Designing a nanobody against RNA 2',3'-cyclic phosphodiesterase

The target is RNA 2',3'-cyclic phosphodiesterase from a Gammaproteobacteria bacterium.

Target sequence: MSSDNTTRLFFALWPDPATRKRLTALQHTFSGQPGRFNHPHDLHTTLVFLGPVEAERMECVIAAAERVSPHPFSLLLDRCETWKKPRILCCTPATTPPPLTQLVTELEKALSGCGFEPEKRRYTPHVTLARKVQAEAGGQLAQPFSWQVEGFVLAGSGGQGPGPRYRILKKWRADS

Starting nanobody, numbered sequentially along the chain: EVQLVESGGGLVQAGGSLRLSCVASGINSGLDNMAWYRQPPGNERDWVATISDLIISYADSVKGRFTVSRDNAKNTLYLQMNSLEPEDTATYYCWDVDRKIWGQGTLVTVSS

Structure prediction before any mutation:
């Protein structure tokens, strides 16, 4: 059999321009350290990772997301930390807002109908700033900032040289 | 031309303290994103601390013992090092993140 026609997909929160600017400034603060910094337009918080998805399953994935009814919320990002096992520097919230936990739970439940098993680990929201890091950077932000979340996206991997690795395929807005 | 010059290194007994300075010359705009690194003998340069308007961050090995600060009126970055251990022996470098400029280094030796 030839290789399948798959796209690596994930559901995510995608920052607005003001939030992206603050995250990019944090990336710049750490830019002298070893590591591969994510493109500013690839910055996101993953909700559900799907991995390689065949084109035939795309309609099911989209239909599952249509059944989810997200509510708007604030995500307060108040620290950076290094996660040693995946070797990433990330920006994290002090607490996970209940609407965010509910959104992930609803997405996982809907996606199980498409054959995607829920993640077994506790959901821990974060924004990866850099990968392949060796230093143990981290600390409290001098001025924590709120990311006003008004929806979620389906994103895919599609690498295009030095530009962003991800592209947004579909968006869903939260209802107030 | 912009240059960074570290000073304040030397020989100190374990448990002692030193204060390192990094003076930037050839600039008028002050310091923002600055960091300290150290290179132990025979090893790679390791990150120690970062200071910017957004965050002050320390490597786990120095938290609670080292304090980074700036005096932008003097274009000077500081590293206060307390409770020094032999493992802190290294050449210490300042790094200007925005300008991508290293200082020349100052040697700190901590004897047991």

All structures and outcomes described here are predictions from a structural model, and none has been verified by experiment.

Step 1. The L54F variant is set against the baseline, the best design so far, and its predicted binding is inferior. The model cannot place the binder reliably with either leucine or phenylalanine at this CDR2 position, so no contact explains the difference. The starting design remains the baseline.

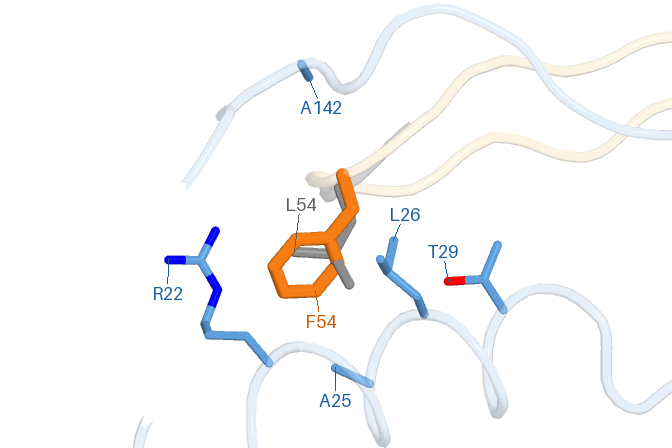
L54F near target Arg22, Ala25, Leu26, Thr29 and Ala142, with the old side chain in gray, the new one in orange and target residues in blue. The close-ups each come from a single predicted structure, whose polar contacts are dashed; the discussion ignores those that don't recur across predictions.

Step 2. Should L54M/V97I be adopted, the target is expected to be held more tightly. A defined binding mode now emerges. Binder Met54 nestles against target Arg22, Ala25, Leu26 and Phe145, and forms a backbone-to-backbone hydrogen bond with Ala142. In CDR3, Ile97 rests on target His28 and Thr29. Flexible, nonpolar methionine plausibly suits its largely hydrophobic patch, but either replacement could be responsible. Both enter the baseline.

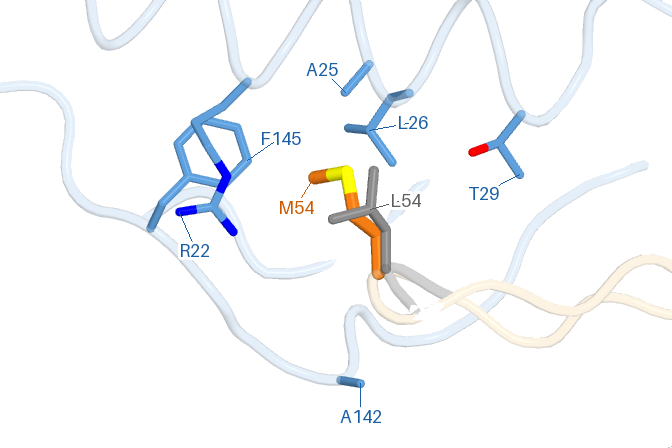
L54M with target Arg22, Ala25, Leu26, Thr29, Ala142 and Phe145.

Step 3. In terms of predicted binding, I97A makes the binder far inferior to the baseline. Isoleucine covers target His28 and Thr29, whereas the alanine variant has no dependable placement. A lone methyl group is probably too short to reach this part of the helix, so Ile97 stays.

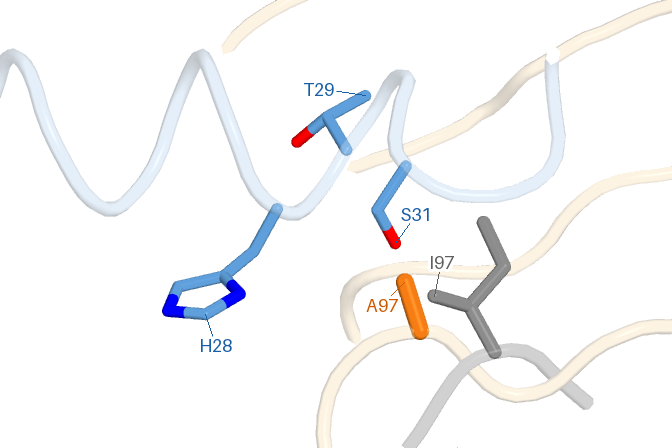
I97A beside target His28, Thr29 and Ser31.

Step 4. Carrying N33V/T50A, the modelled complex appears more stable than the baseline. At CDR1 position 33, a hydrogen bond to target Thr29 gives way to nonpolar contact with the same residue. Position 50 in CDR2 goes from pressing on Thr29 to grazing it, while binder Ile55 gains contact with target Thr29 and Gln140. Less polar side chains may let the binder settle better around Thr29, though their contributions cannot be separated. Both are carried forward.

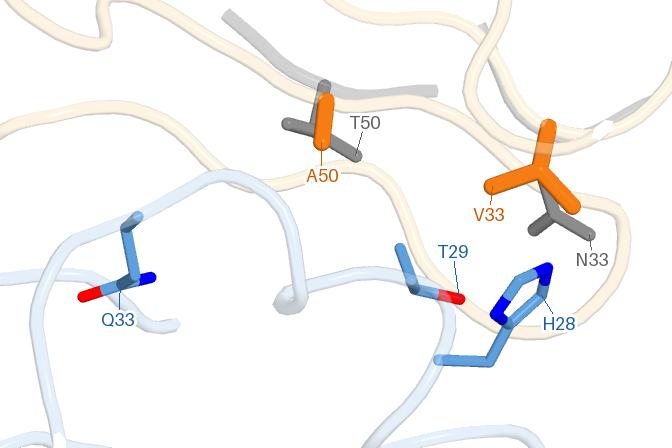
N33V/T50A near target His28, Thr29 and Gln33.

Step 5. When D53T/I55L is compared with the baseline, its computed binding proves far inferior, and the model no longer settles on an arrangement. In the baseline, binder Asp53 only brushes target Ala142 and Gln143, but Ile55 lies among Leu26, Thr29, Phe30, Cys80 and Gly139 to Leu141. Leucine's different branching may fit that surface poorly, or the lost charge may matter. Neither replacement is kept.

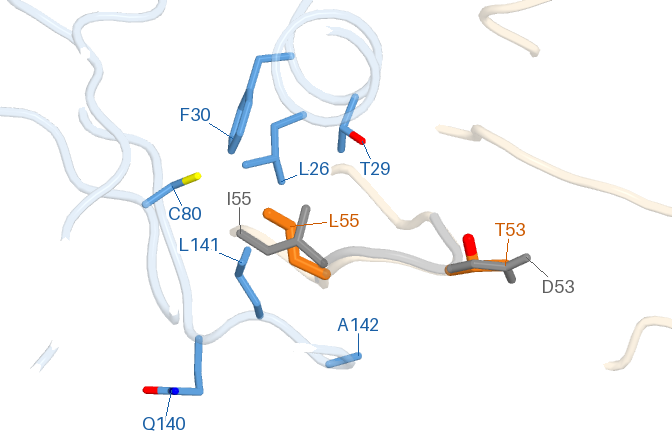
D53T/I55L with target Leu26, Thr29, Phe30, Cys80, Gln140, Leu141 and Ala142.

Step 6. With D53L/M54E, the target is predicted to be held far more weakly. No convincing docking remains, so the contacts of binder Met54 have no identifiable successors. Putting a carboxylate against target Leu26 and Phe145 is probably costly, although the removal of Asp53 may contribute. The baseline stands.

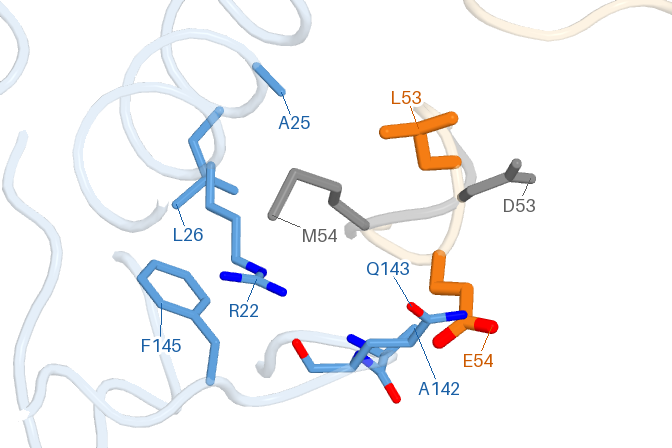
D53L/M54E, laid onto the earlier design's pose, with target Arg22, Ala25, Leu26, Ala142, Gln143 and Phe145.

Step 7. For modelled binding, I56T makes the binder far superior to the baseline. The CDR2 isoleucine only skims target Gly138 and Gly139, and the threonine only skims Thr29, but the whole binder shifts. Its Val33 gains contact with target Ala25, and Ala50 with Thr29, while framework Trp47 leaves Ala137 for Gly32. Binder Tyr37 loses a hydrogen bond to the Gly32 backbone, and Ser52 loses its packing against Thr29. The benefit seems to come from this reseating, perhaps allowed by a smaller, more polar side chain. Thr56 joins the baseline.

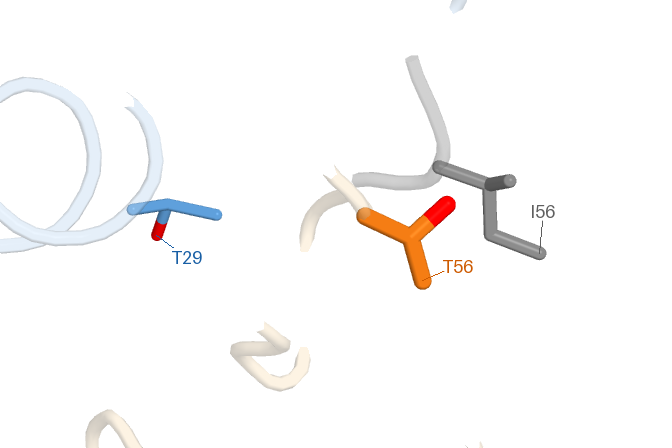
I56T beside target Thr29.

Step 8. Carrying T56D, the predicted complex appears about as stable as the baseline. Aspartate, like threonine, makes only glancing contact with target Thr29. This suggests that the position accepts small polar residues without supplying much binding itself. Thr56 is retained.

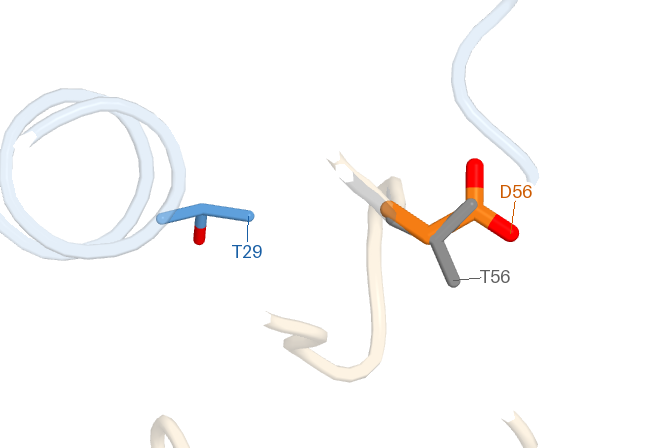
T56D beside target Thr29.

Step 9. The M54Q variant is weighed against the baseline, and its predicted binding is inferior. Glutamine preserves the backbone bond with target Ala142, still touches Leu26 and Gln143, reaches Leu141, and adds hydrogen bonds to the backbone of Ala142 and Gln143. However, it gives up methionine's contacts with Arg22, Ala25 and Phe145. Binder Asp53 also loses the salt bridge to Arg22 and the contact with Gln143 that it has in the baseline. The extra hydrogen bonds apparently cannot repay these losses, and Met54 stays.

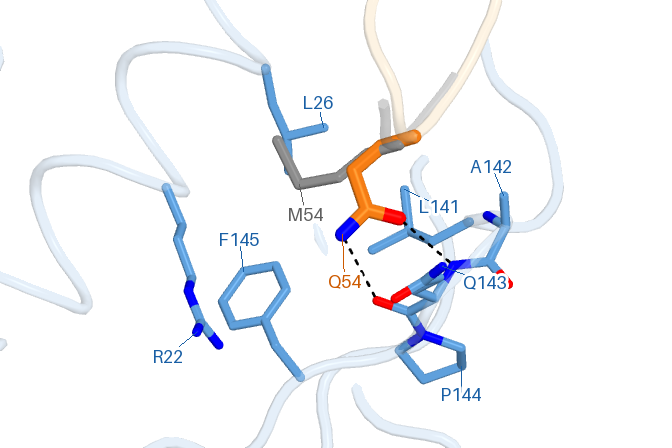
M54Q with target Arg22, Leu26 and Leu141 to Phe145.

Step 10. Should D53N/D98P be adopted, the target is expected to be held far more weakly. Neutral Asn53 cannot form the salt bridge to target Arg22 and merely grazes Ala142. In CDR3, Pro98 has no lasting contact where aspartate hydrogen-bonds to target His28. The binder shifts, recovering the contacts shed in step 7, but its Val33 leaves Ala25 and His28, and its Trp47 leaves Gly32. Either aspartate may be needed to steady the pose, and both are retained.

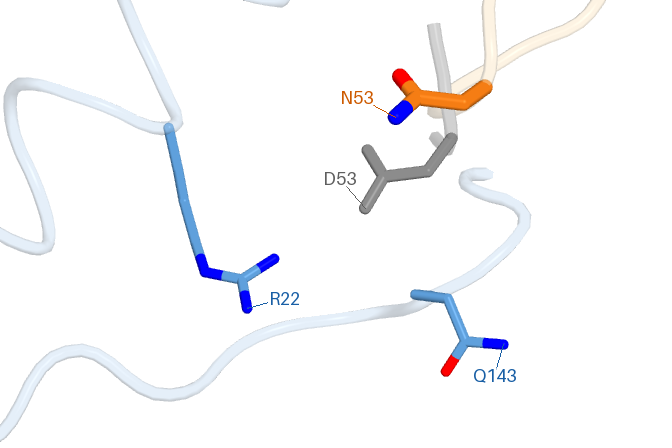
D53N with target Arg22 and Gln143.

Step 11. As far as computed binding goes, S52N leaves the binder far inferior to the baseline. Asparagine keeps serine's hydrogen bond to target Thr29 and adds one to the Ala25 backbone. Yet binder Met54 loses contact with Ala25, and Ser57 loses its hydrogen bond to target Gln33. The larger side chain probably displaces its CDR2 neighbours, showing how a local gain can cost more elsewhere. Ser52 stays.

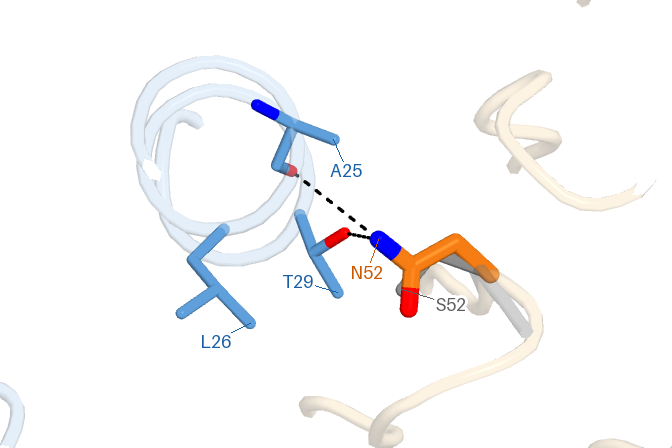
S52N with target Ala25, Leu26 and Thr29.

Step 12. Carrying V33I/I51V, the modelled complex appears less stable than the baseline. Binder Ile33 meets target Ala25, His28 and Thr29 just as valine does, and position 51 stays at the fringe of Thr29. The contacts do not explain the decline, and the pair is dropped.

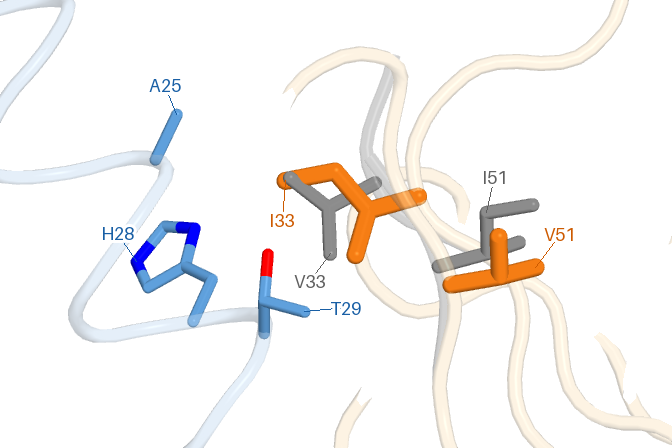
V33I/I51V with target Ala25, His28 and Thr29.

Step 13. Set against the baseline, S52R/Y58I shows far inferior predicted binding, and its position on the target becomes uncertain. In the baseline, binder Ser52 hydrogen-bonds to target Thr29, and Tyr58 has a backbone hydrogen bond to Gln33. Arginine may be too bulky where even asparagine is unfavorable, but a role for Y58I cannot be excluded. The baseline is unchanged.

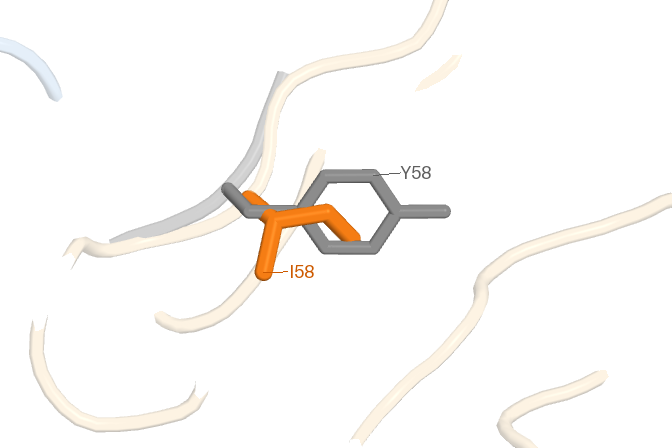
Y58I, laid onto the earlier design's pose, with no target residue close enough to be drawn.

Step 14. If M54D/S57P is adopted, the model expects the target to be held more weakly. Binder Asp54 keeps the backbone bond with target Ala142 and takes over the Arg22 salt bridge from Asp53, but loses methionine's nonpolar contacts. Pro57 still lies against target Thr29 and Phe30, without serine's hydrogen bond to Gln33. Framework Tyr37 and Trp47 gain contact with target Gly32 and Ala137, respectively, while Val33 leaves Ala25 and Ala50 leaves Thr29. Relocating a salt bridge seems poor compensation for these losses, and neither replacement is kept.

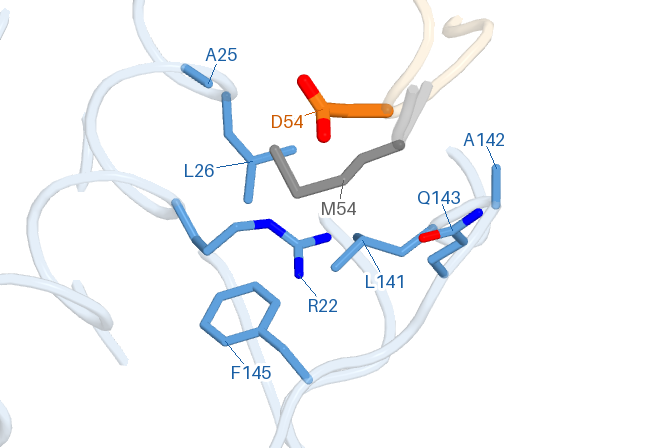
M54D with target Arg22, Ala25, Leu26, Leu141, Ala142, Gln143 and Phe145.

Step 15. In terms of predicted binding, M54Q/I55Q makes the binder far inferior to the baseline, with no trustworthy placement left. Binder Ile55 otherwise lies against target Thr29, Phe30, Gly138, Gly139 and Leu141. Because M54Q alone does less harm, the added damage likely comes from putting a polar amide on this largely nonpolar surface too. Met54 and Ile55 stay.

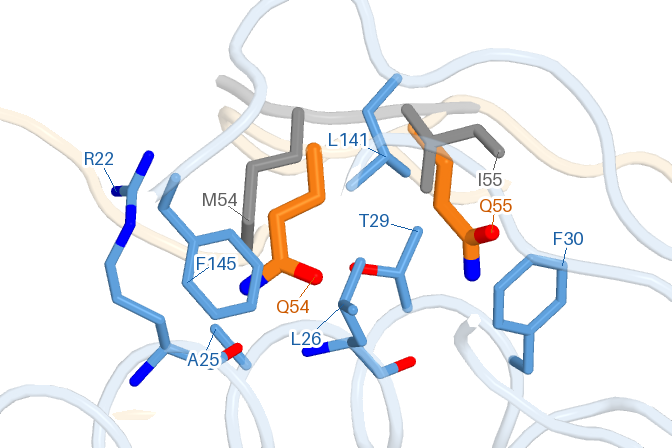
M54Q/I55Q, laid onto the earlier design's pose, with target Arg22, Ala25, Leu26, Thr29, Phe30, Leu141 and Phe145.

Step 16. Carrying M54R, the computed complex appears far less stable than the baseline, and the binder finds no clear seat. Arginine would bring a positive charge next to target Arg22 and into the hydrophobic patch that methionine covers at Leu26 and Phe145. Both effects are plausibly unfavorable, and Met54 is retained.

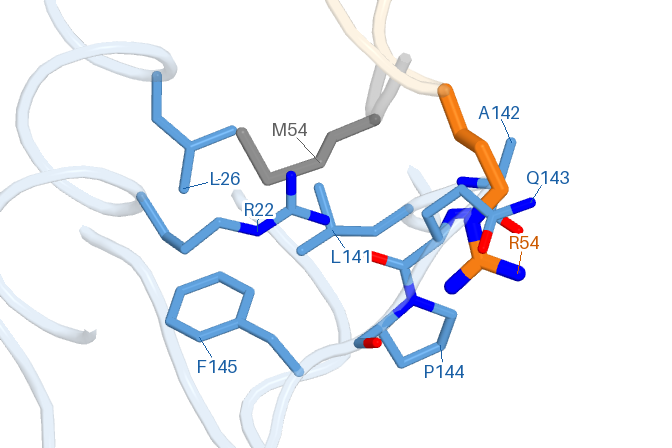
M54R, laid onto the earlier design's pose, with target Arg22, Leu26 and Leu141 to Phe145.

Step 17. The S57I/Y58W variant is set against the baseline, and its predicted binding is inferior. The binder shifts, and both positions lose their hydrogen bonds to target Gln33. Ile57 leaves Thr29, keeps Phe30 and reaches Cys80 and Gly139 to Leu141, while Trp58 touches Ala142 and pairs its backbone with that of Gln140. Binder Trp47 moves from target Gly32 to Phe30 and Gly138, and Met54 meets Lys21, but Val33 leaves Ala25 and Ser52 loses its bond to Thr29. The bulkier pair seems to impose a less favorable seating and is not adopted.

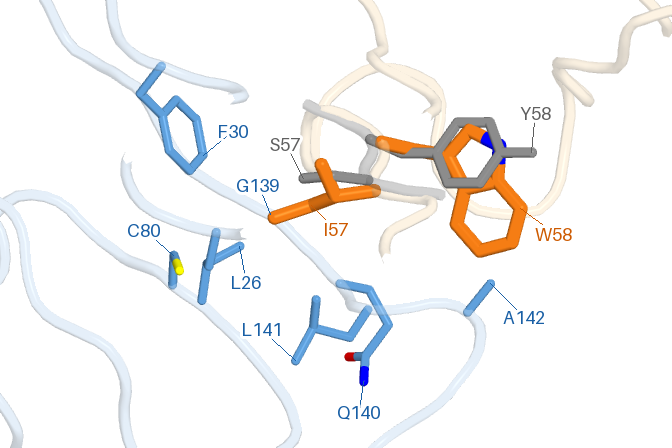
S57I/Y58W, with the old binder laid onto the new pose, beside target Leu26, Phe30, Cys80 and Gly139 to Ala142.

The best design overall is the baseline reached in step 7, carrying N33V/T50A/L54M/I56T/V97I. It is predicted to bind far better than the starting nanobody, and its interface is modelled with confidence.

Final sequence: EVQLVESGGGLVQAGGSLRLSCVASGINSGLDVMAWYRQPPGNERDWVAAISDMITSYADSVKGRFTVSRDNAKNTLYLQMNSLEPEDTATYYCWDIDRKIWGQGTLVTVSS

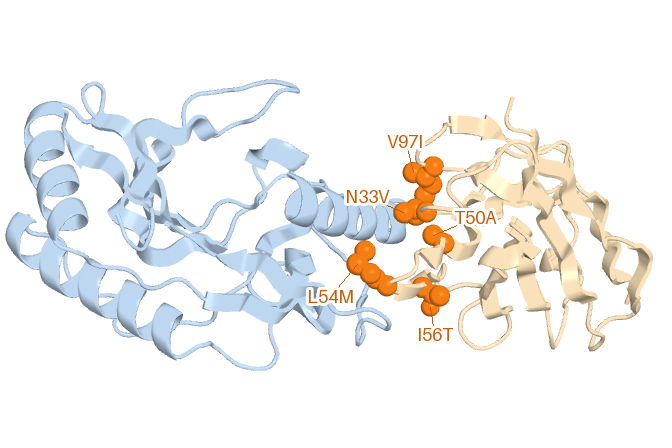
The final complex, with the target in pale blue, the binder in pale orange and the side chains that differ from the start as orange spheres.

Against this target, the predictions favor a binder that covers the helical stretch from Arg22 to Phe30 and the neighbouring loop from Gly138 to Gln143, mainly through CDR2. The core is nonpolar. Binder position 54 prefers methionine, lying against target Ala25, Leu26 and Phe145 with its backbone bonded to Ala142. Isoleucine suits position 55, against target Phe30 and Leu141, and position 97, against His28. Binder Val33 and Ala50 provide compact cover for target Thr29, and Trp47 rests on Gly32 and Gln33.

Around this core, the favored polar contacts run from binder Asp53 to target Arg22, from Asp98 to His28, from Ser52 to Thr29, and from Ser57 and Tyr58 to Gln33, although of these binder residues only Ser52 is tested alone. Position 56 does best with a small polar residue, either threonine or aspartate.

The predictions argue against charged or polar side chains at 54, shortening 97 to alanine, enlarging 52 and restoring isoleucine at 56. Less certainly, they discourage glutamine at 55, bulkier residues at 57 and 58, and loss of the aspartates at 53 and 98. They also disfavor adding a hydrogen bond at the expense of the nonpolar fit around it.